Designing an antibody against a Pseudomonas nuclear transport factor 2 family protein

The starting design is an antibody Fv whose heavy chain (HC) and light chain (LC) meet a largely helical face of the target, a Pseudomonas protein of the nuclear transport factor 2 family.

Target: ESSKHLVSDFLKAFSSGNLEAISAFFHEDFSWWVAGSLEGLSGTYDRRQMCELLSGITAVYKQGALPVTPISMIAESDRVAVEVQCYAELVNGRIYKNQLHMAIELSDGKIKRIREYMDTVHAYDTFLAP

Starting design: VH: EVQLVESGGGLVQPKGSLKLSCAASGFTFSDYWMNWVRQAPGKGLEWVARIRNKNNNYVTYYADSVKDRFTISRDDSQSMLYLQMNNLKTEDTAMYYCVRAIFDYWGQGTSVTVSS VL: DIQMTQSPASLSASVGETVTITCRASGNIGINLAWFQQKQGKSPQLLVYNLRRRADGVPSRFSGSGSGTQYSLKINSLQPEDFGSYYCQHFGASSVTFGGGTKLEIK

Predicted structure:
């Protein structure tokens, strides 16, 4: 159905690492919330702030992207819940391999809100631990 | 071993042109974004330009100070990064560094002096 | 675009002291913050990236922290080899910005 296809296309764009293609999916009132208490990562980002964050984060991946693979997707009206698995090698040789849940709201054929949950211990160990 | 070796610097007159090169080795060059950073004598660091990798469609970005005068490019088959500098000004005088992706590896730099 | 204001411009300290260098960003930059050390006559070297992640080989006496618009590099138990210049840096979507630098002199 159309909501699942839109989210699937977004995940393909996200996996490409092409920030222009990714941001093309964002509603003008876009927000992306990252769960947890991860210093500098957790919290809410608007369209511009998320593009800034993604550009820095994607630069640490060897191929300039974090590919994600949808595992399961449930849609009801303008709401989509998707489980994804991600895997990428960092430039320092470490592997980031996580499973995420994204609660997504759609509006006017765009993504209006993302709430992202993940294994925060692994995210901390990969990106923040000294 | 990752290595970045810049060349092509020198003395040039104002309004002149110069092309810098950076030979990369020790990593899969085509996987990485690349940057040029410069440092005027006795001054701080200034980012100049970035070119993304093939996966990101080789998109380029420039600092306002060099926009429309400098062109960054790359040749992935030869693992080379380039900076074409046109209409040079005295304020372009600096050491120019070739820098990988997240600035984890820097070359030794090549010196550019723009002087009458 | 994001501007980075680094302070202090210069700093003198004795071996064994703890020093802190700060950067303020003109907007929220998340973890897109790095720190570099440059010894006189040498190329800069990455110390910290992604806010607080130390680059390989960087001693644990160096630590990064911050959030929102306020960021710091802390050097515990300063050593003679730590003198030189330090720069913060922000990665933007379309640009990269360095702070103005801090010259650290050891008494």
């Amino acid at each position: 159905e159309s909501s699942k296809h839109l989210v699937s296309d977004f995940l393909k764009a996200f996996s490409s690492g092409n920030l222009e293609a990714i941001s093309a999916f964002f509603h003008e009132d876009f927000s992306w919330w990252v769960a947890g208490s991860l210093e500098g990562l957790s919290g809410t980002y608007d369209r511009r702030q998320m593009c800034e964050l993604l550009s820095g984060i994607t630069a640490v991946y060897k191929q300039g992207a974090l590919p994600v693979t949808p595992i399961s997707m449930i849609a009801e009206s303008d709401r989509v819940a998707v489980e994804v698995q991600c895997y990428a090698e960092l430039v320092n040789g470490r592997i980031y391999k996580n499973q995420l849940h994204m609660a997504i709201e759609l509006s006017d054929g765009k993504i209006k809100r993302i709430r992202e949950y993940m294994d925060t211990v692994h995210a901390y160990d990969t990106f923040l631990a000294p | 071993e990752v290595q970045l070796v810049e060349s092509g610097g020198g003395l040039v007159q104002p309004k002149g042109s110069l092309k810098l090169s950076c030979a990369a080795s020790g990593f899969t060059f085509s996987d990485y974004w690349m940057n040029w950073v410069r440092q005027a004598p006795g001054k701080g660091l200034e980012w100049v330009a970035r070119i993304r990798n093939k996966n990101n469609n080789y998109v380029t970005y420039y600092a306002d100070s060099v926009k429309d005068r400098f062109t960054i490019s790359r040749d992935d088959s030869q693992s080379m990064l380039y900076l074409q500098m046109n209409n040079l000004k005295t304020e372009d005088t600096a050491m120019y560094y070739c820098v990988r992706a997240i600035f984890d590896y820097w070359g030794q730099g090549t010196s550019v002096t723009v002087s009458s | 675009d994001i501007q980075m204001t680094q302070s202090p411009a210069s700093l003198s300290a004795s071996v064994g002291e703890t020093v802190t260098i700060t950067c303020r960003a003109s907007g929220n930059i998340g973890i897109n913050l790095a720190w570099f050390q440059q010894k006189q006559g040498k190329s800069p070297q990455l110390l910290v990236y992604n806010l607080r992640r130390r680059a390989d080989g960087v001693p644990s006496r160096f630590s990064g922290s911050g959030s929102g618009t306020q960021y710091s590099l802390k050097i515990n138990s300063l050593q003679p080899e730590d003198f030189g210049s330090y720069y913060c840096q922000h990665f933007g979507a379309s640009s990269v910005t360095f702070g103005g630098g801090t010259k650290l002199e050891i008494k």

Numbering is sequential along each chain, and residues without HC or LC belong to the target. The HC sits against Leu19, Glu20 and the stretch from Ala59 to Gln63. The LC covers the Glu39 loop, the helix around Ser55 and the C-terminal tail. All structures and binding changes here are computed, not measured: they reflect how a prediction model rates each variant's interface.

1. HC N56S with LC F91N gives a predicted loss. HC Ser56 gains a hydrogen bond to the Gln63 backbone, while LC Asn91, like the phenylalanine before it, only grazes the helix. Elsewhere, bonds to Glu20 and Gly40 disappear, but neither replacement can be singled out.

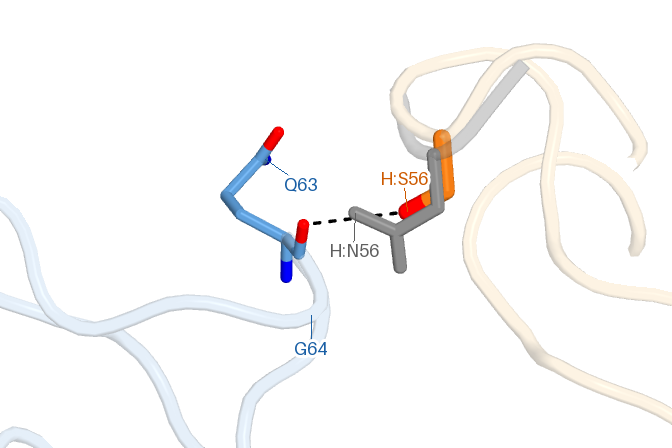
HC N56S near Gln63 and Gly64, with the old binder laid onto the new pose (old side chain gray, new orange, target blue). Only one of the repeated predictions is pictured each time, with dashes for its possible hydrogen bonds; the text follows the consensus of the predictions, so the two can differ.

2. LC R52M leaves predicted binding about unchanged. In CDR-L2, arginine forms a salt bridge with Glu39 and hydrogen bonds to Tyr124 and the Leu128 backbone, whereas methionine simply rests against Glu39. That polar network appears dispensable, perhaps because exposed charges interact nearly as well with water.

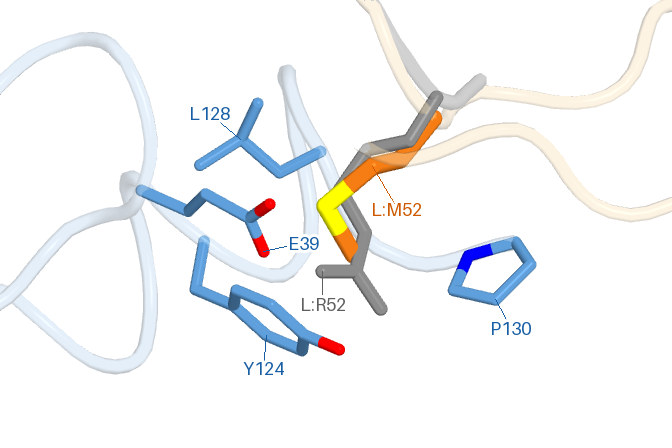
LC R52M with Glu39, Tyr124 and Leu128.

3. LC R53K/G92E brings a large predicted loss, and the complex cannot be placed reliably. LC Arg53 had bonded to the backbone of Asp125 and Ala129, and the LC Gly92 backbone to Ser55. Lysine offers fewer hydrogen-bonding groups, and glutamate may crowd the helix, so either could be responsible.

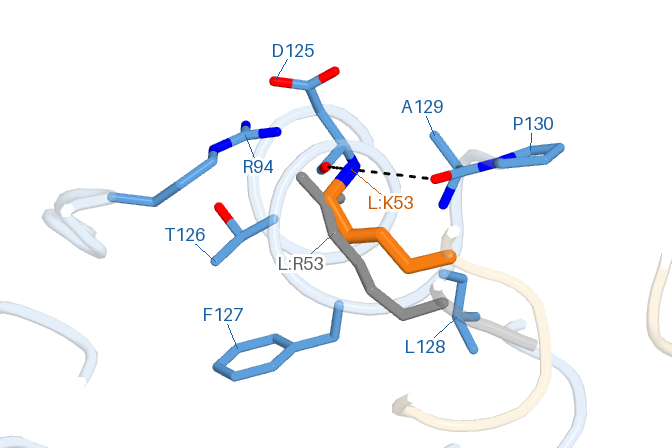
LC R53K beside Arg94 and the tail from Asp125 to Pro130.

4. With HC R52L, predicted binding holds roughly steady. The CDR-H2 arginine lies against Leu19 and pairs with Glu20, while leucine makes no lasting contact. This salt bridge also seems to contribute little.

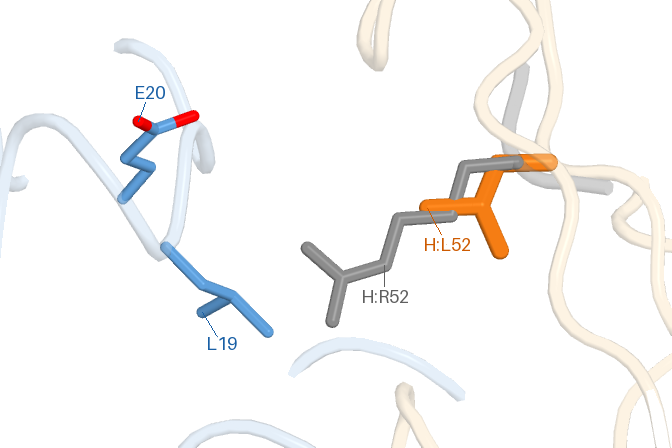
HC R52L near Leu19 and Glu20.

5. Predicted binding is greatly reduced by HC N55Q with LC R53F, and no dependable pose emerges. HC Asn55 had only brushed Ser16 and Gln63. The likelier cause is LC Phe53, whose ring cannot donate arginine's hydrogen bonds to the tail.

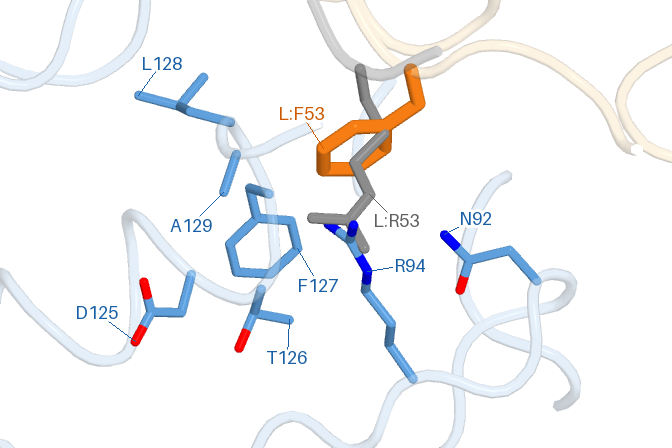
LC R53F near Arg94, Asp125, Phe127 and Ala129.

6. LC G30R/L51F yields a predicted gain. Where glycine hardly reached the target, LC Arg30 extends from CDR-L1 to lie against Gly40 and Tyr45 and bond to the Thr44 backbone. LC Phe51 touches Glu39 as leucine did. The arginine's reach plausibly outweighs two lost backbone bonds to Glu39 and Gly40, though the ring may help too. Both replacements are carried forward.

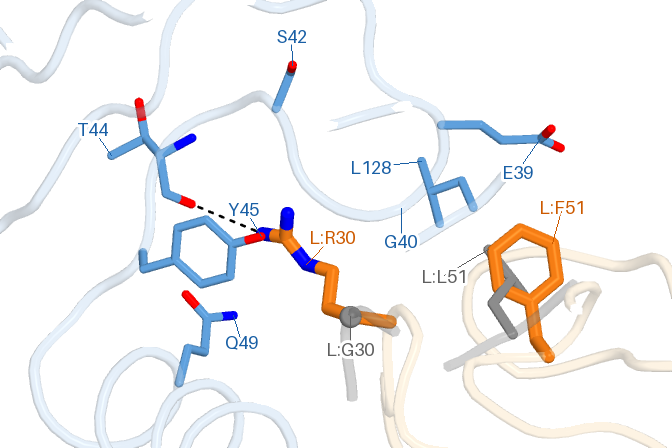
LC G30R/L51F with Glu39, Gly40, Thr44 and Tyr45.

7. A large predicted loss follows LC R30S/Y49K, leaving the pose uncertain. Serine is probably too short to reach Thr44 and Tyr45, and the framework replacement removes the tyrosine that bonded to Asn92. Their effects cannot be separated.

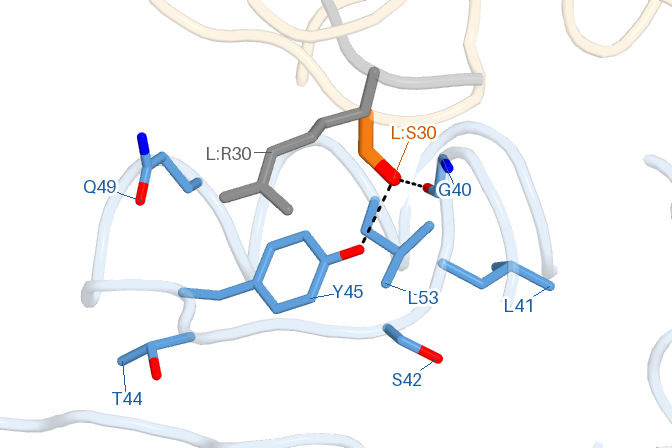
LC R30S near Gly40, Thr44 and Tyr45.

8. HC I102L with LC D56Y reduces predicted binding. In CDR-H3, leucine keeps isoleucine's contacts with Ala59 and Val60 but misses Val91, suggesting that branching matters on this hydrophobic patch. LC Tyr56 finds no steady partner where aspartate skimmed Asn92, and may share the cost.

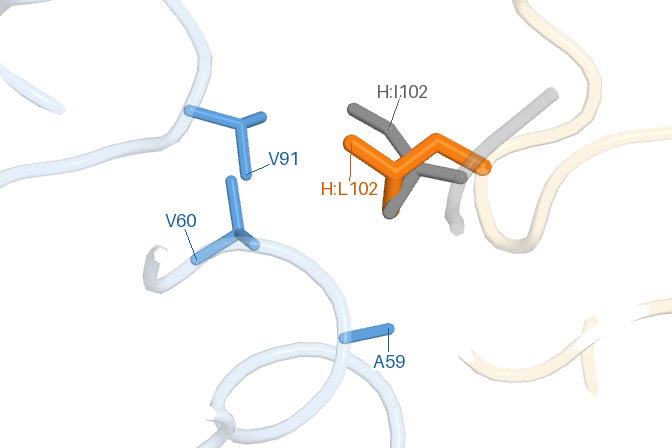
HC I102L against Ala59, Val60 and Val91.

9. HC N55Q alone makes no clear difference to predicted binding. Asparagine's hydrogen bond to the Gln63 backbone, present in the best design so far, becomes a packing contact. This tolerance points toward LC R53F as the cause in mutant 5, although the background differs.

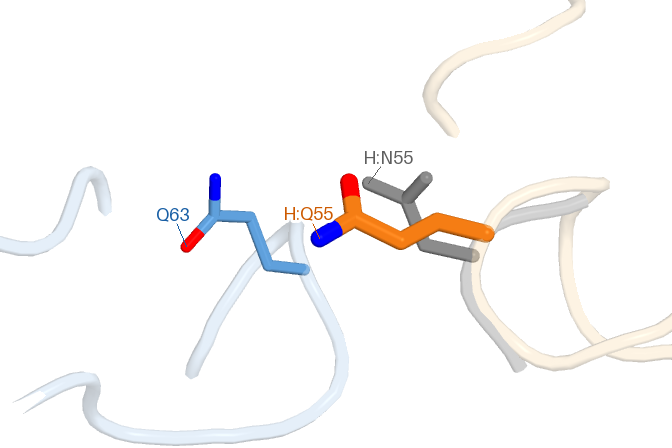
HC N55Q beside Gln63, with the old binder laid onto the new pose.

10. Predicted binding is essentially unchanged by HC N57S with LC I31V. HC Ser57 turns a glancing contact with Asn18 into a hydrogen bond, while the smaller LC Val31 keeps Gly40 and Leu41 but loses Leu53. The effects may be small or may cancel.

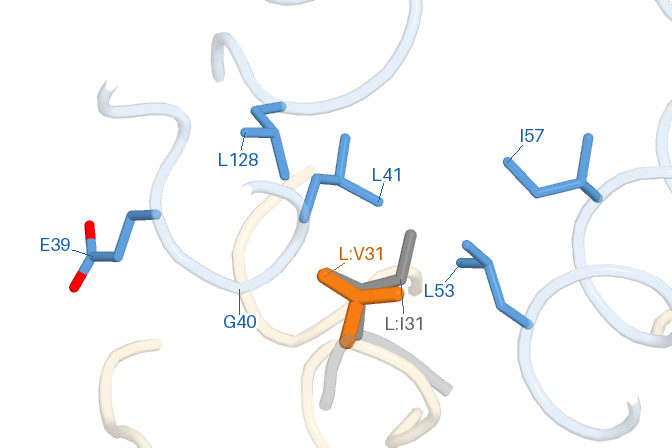
LC I31V with Gly40, Leu41 and Leu53.

11. LC F91W improves predicted binding and is kept. In the best design so far, this CDR-L3 phenylalanine lies on Gly56 and Ala59. Tryptophan retains both, covers Ser55 and hydrogen bonds to it. These small residues likely leave room for a broad ring, and the indole adds a donor that phenylalanine lacks.

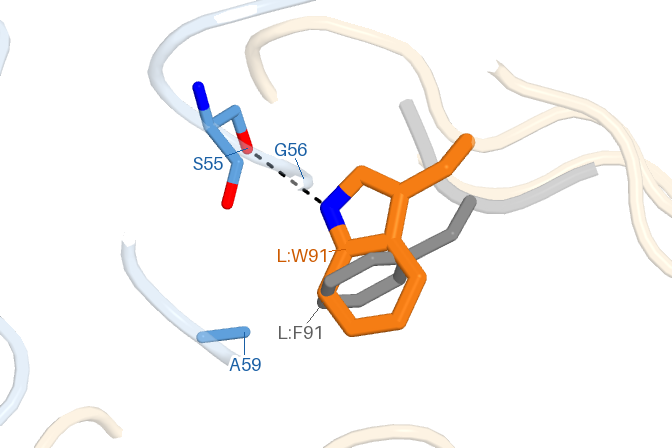
LC F91W against Ser55, Gly56 and Ala59.

12. For LC R52E/G92A the predicted loss is large, with no trustworthy pose. Glutamate replaces the partner of Glu39 with a like charge, which may repel where neutral methionine did not. Alanine could also disturb the backbone bond from LC Gly92 to Ser55.

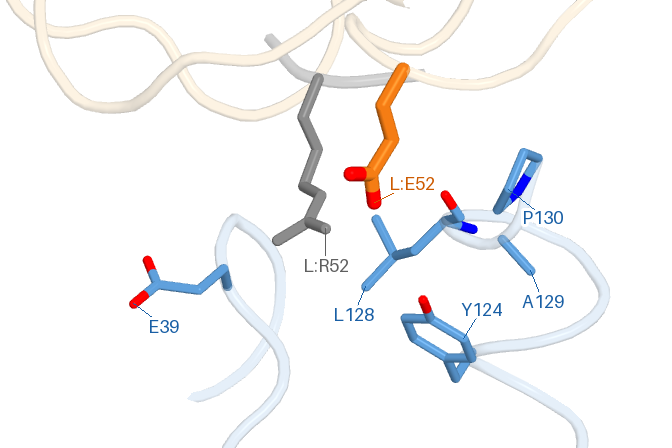
LC R52E near Glu39, Tyr124 and Leu128.

13. HC Y32F with LC R30G sharply reduces predicted binding. HC Phe32 keeps tyrosine's contact with Val91 and adds Lys62. LC Gly30, however, gives up arginine's bonds to the Ser42 and Thr44 backbone and its contact with Tyr45. The missing arginine is the more plausible explanation, though it is not tested alone.

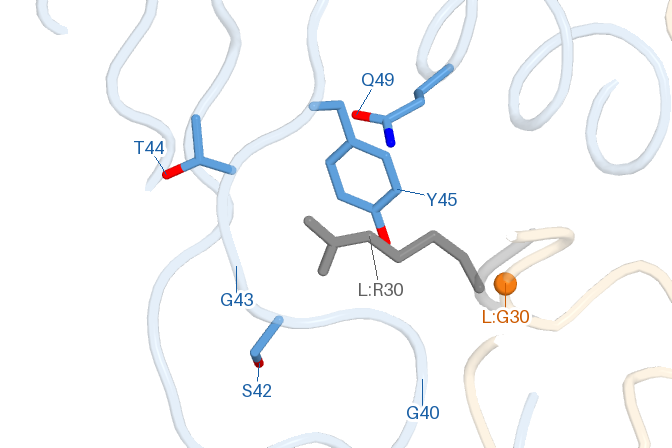
LC R30G beside Ser42, Thr44 and Tyr45.

14. HC N56F with LC R52L produces a large predicted loss. HC Phe56 trades a hydrogen bond to the Gly64 backbone for packing against Ser16, Gly17 and Gly64. LC Leu52 retains only arginine's contact with Leu128. Since methionine was tolerated there, the bulky ring among polar backbone groups is suspect, but leucine may contribute.

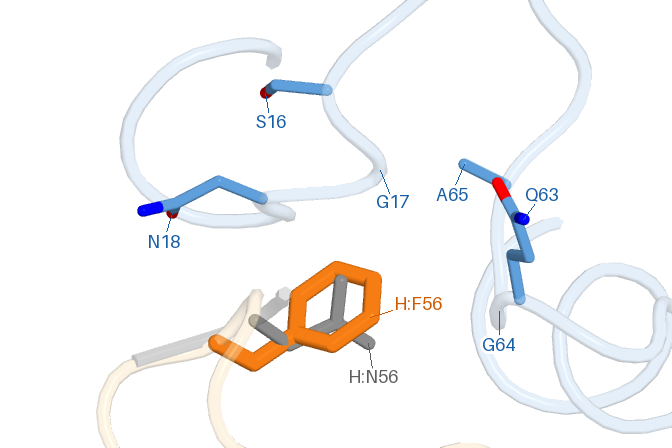
HC N56F among Ser16, Gly17 and Gly64.

15. A predicted gain comes with HC W33Q, which is carried forward. The CDR-H1 tryptophan touches Thr58, Ala59 and Gly64, and glutamine only Ala59, so direct contacts do not explain the result. The smaller side chain may let its neighbours settle: HC Arg52 now bonds to the Gly64 backbone, and HC Asn56 packs against that residue.

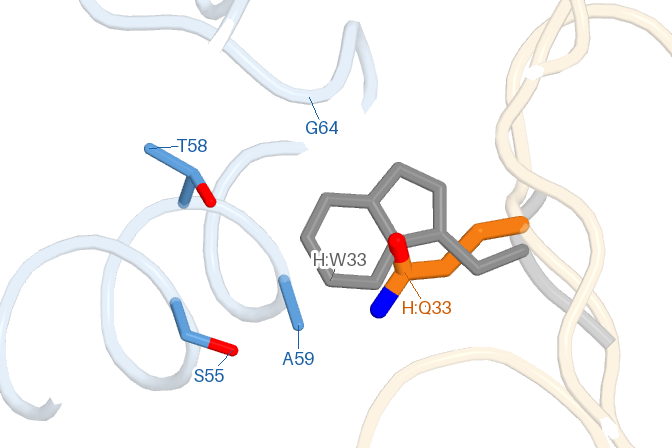
HC W33Q with Thr58, Ala59 and Gly64.

16. LC R53Y/D56Q lowers predicted binding steeply, and the pose is unresolved. The pair removes arginine's bonds to the backbone of Asp125, Thr126 and Ala129, along with the salt bridge LC Asp56 now makes with Arg94. LC Arg53 again looks important despite the nearby positive charge of Arg94, though it is never replaced alone.

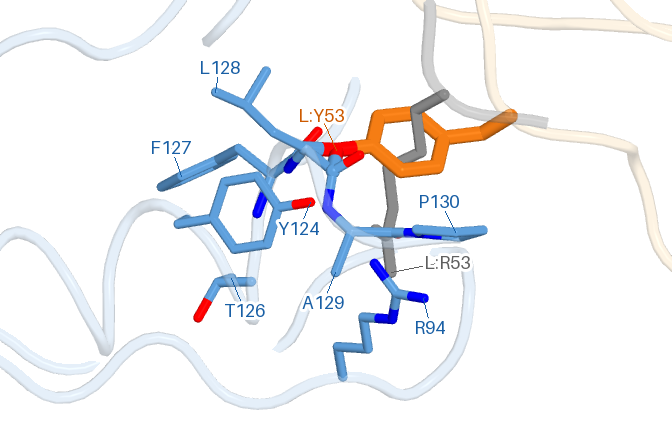
LC R53Y near Arg94, Thr126, Phe127 and Ala129.

17. Predicted binding is improved by HC N53K with LC R52Y, and both are kept. HC Lys53 exchanges asparagine's bond to the Gln63 backbone for bonds to the backbone of Tyr61 and Lys62, and packs against Lys62 and Gly64. A long amine-tipped chain suits such exposed carbonyls. LC Tyr52 drops arginine's polar network and rests on Glu39, much as methionine did. The lysine is thus the likelier source of the gain, but the pair is not separated.

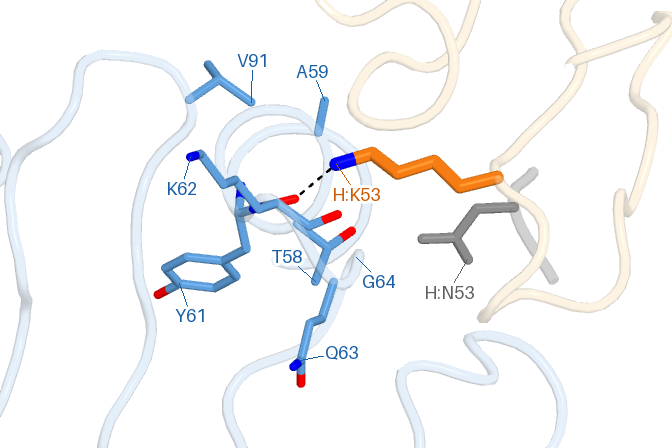
HC N53K with Tyr61, Lys62 and Gly64.

The best design overall carries HC W33Q/N53K and LC G30R/L51F/R52Y/F91W. Its modelled interface is confident, and its predicted binding is much improved over the start.

Final design: VH: EVQLVESGGGLVQPKGSLKLSCAASGFTFSDYQMNWVRQAPGKGLEWVARIRKKNNNYVTYYADSVKDRFTISRDDSQSMLYLQMNNLKTEDTAMYYCVRAIFDYWGQGTSVTVSS VL: DIQMTQSPASLSASVGETVTITCRASGNIRINLAWFQQKQGKSPQLLVYNFYRRADGVPSRFSGSGSGTQYSLKINSLQPEDFGSYYCQHWGASSVTFGGGTKLEIK

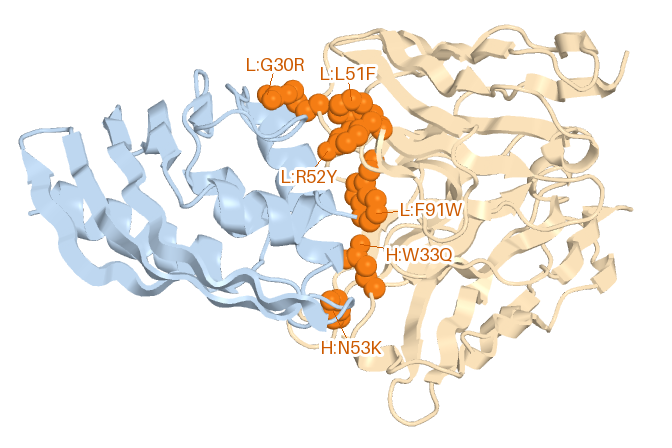
The final complex, with the target pale blue, the binder pale orange and the changed side chains as orange spheres.

The predictions favor a binder that covers the Ser55 to Ala59 helix and reaches the exposed backbone around it. The clearest single-replacement evidence supports a broad, hydrogen-bonding ring, tryptophan, at LC 91, and glutamine over bulky tryptophan at HC 33. Paired replacements suggest long basic side chains at LC 30 for the Ser42 to Tyr45 loop, at HC 53 for Tyr61 and Lys62, and at LC 53, specifically arginine, for the tail. They also favor keeping glycine at LC 92, isoleucine at HC 102 and the small, polar asparagine at HC 56.

The salt bridges to Glu20 and Glu39 appear optional. The changes to avoid, all inferred from pairs, are shortening LC Arg30, replacing LC Arg53, adding a side chain at LC 92, placing an acid at LC 52 opposite Glu39, and putting a large ring at HC 56.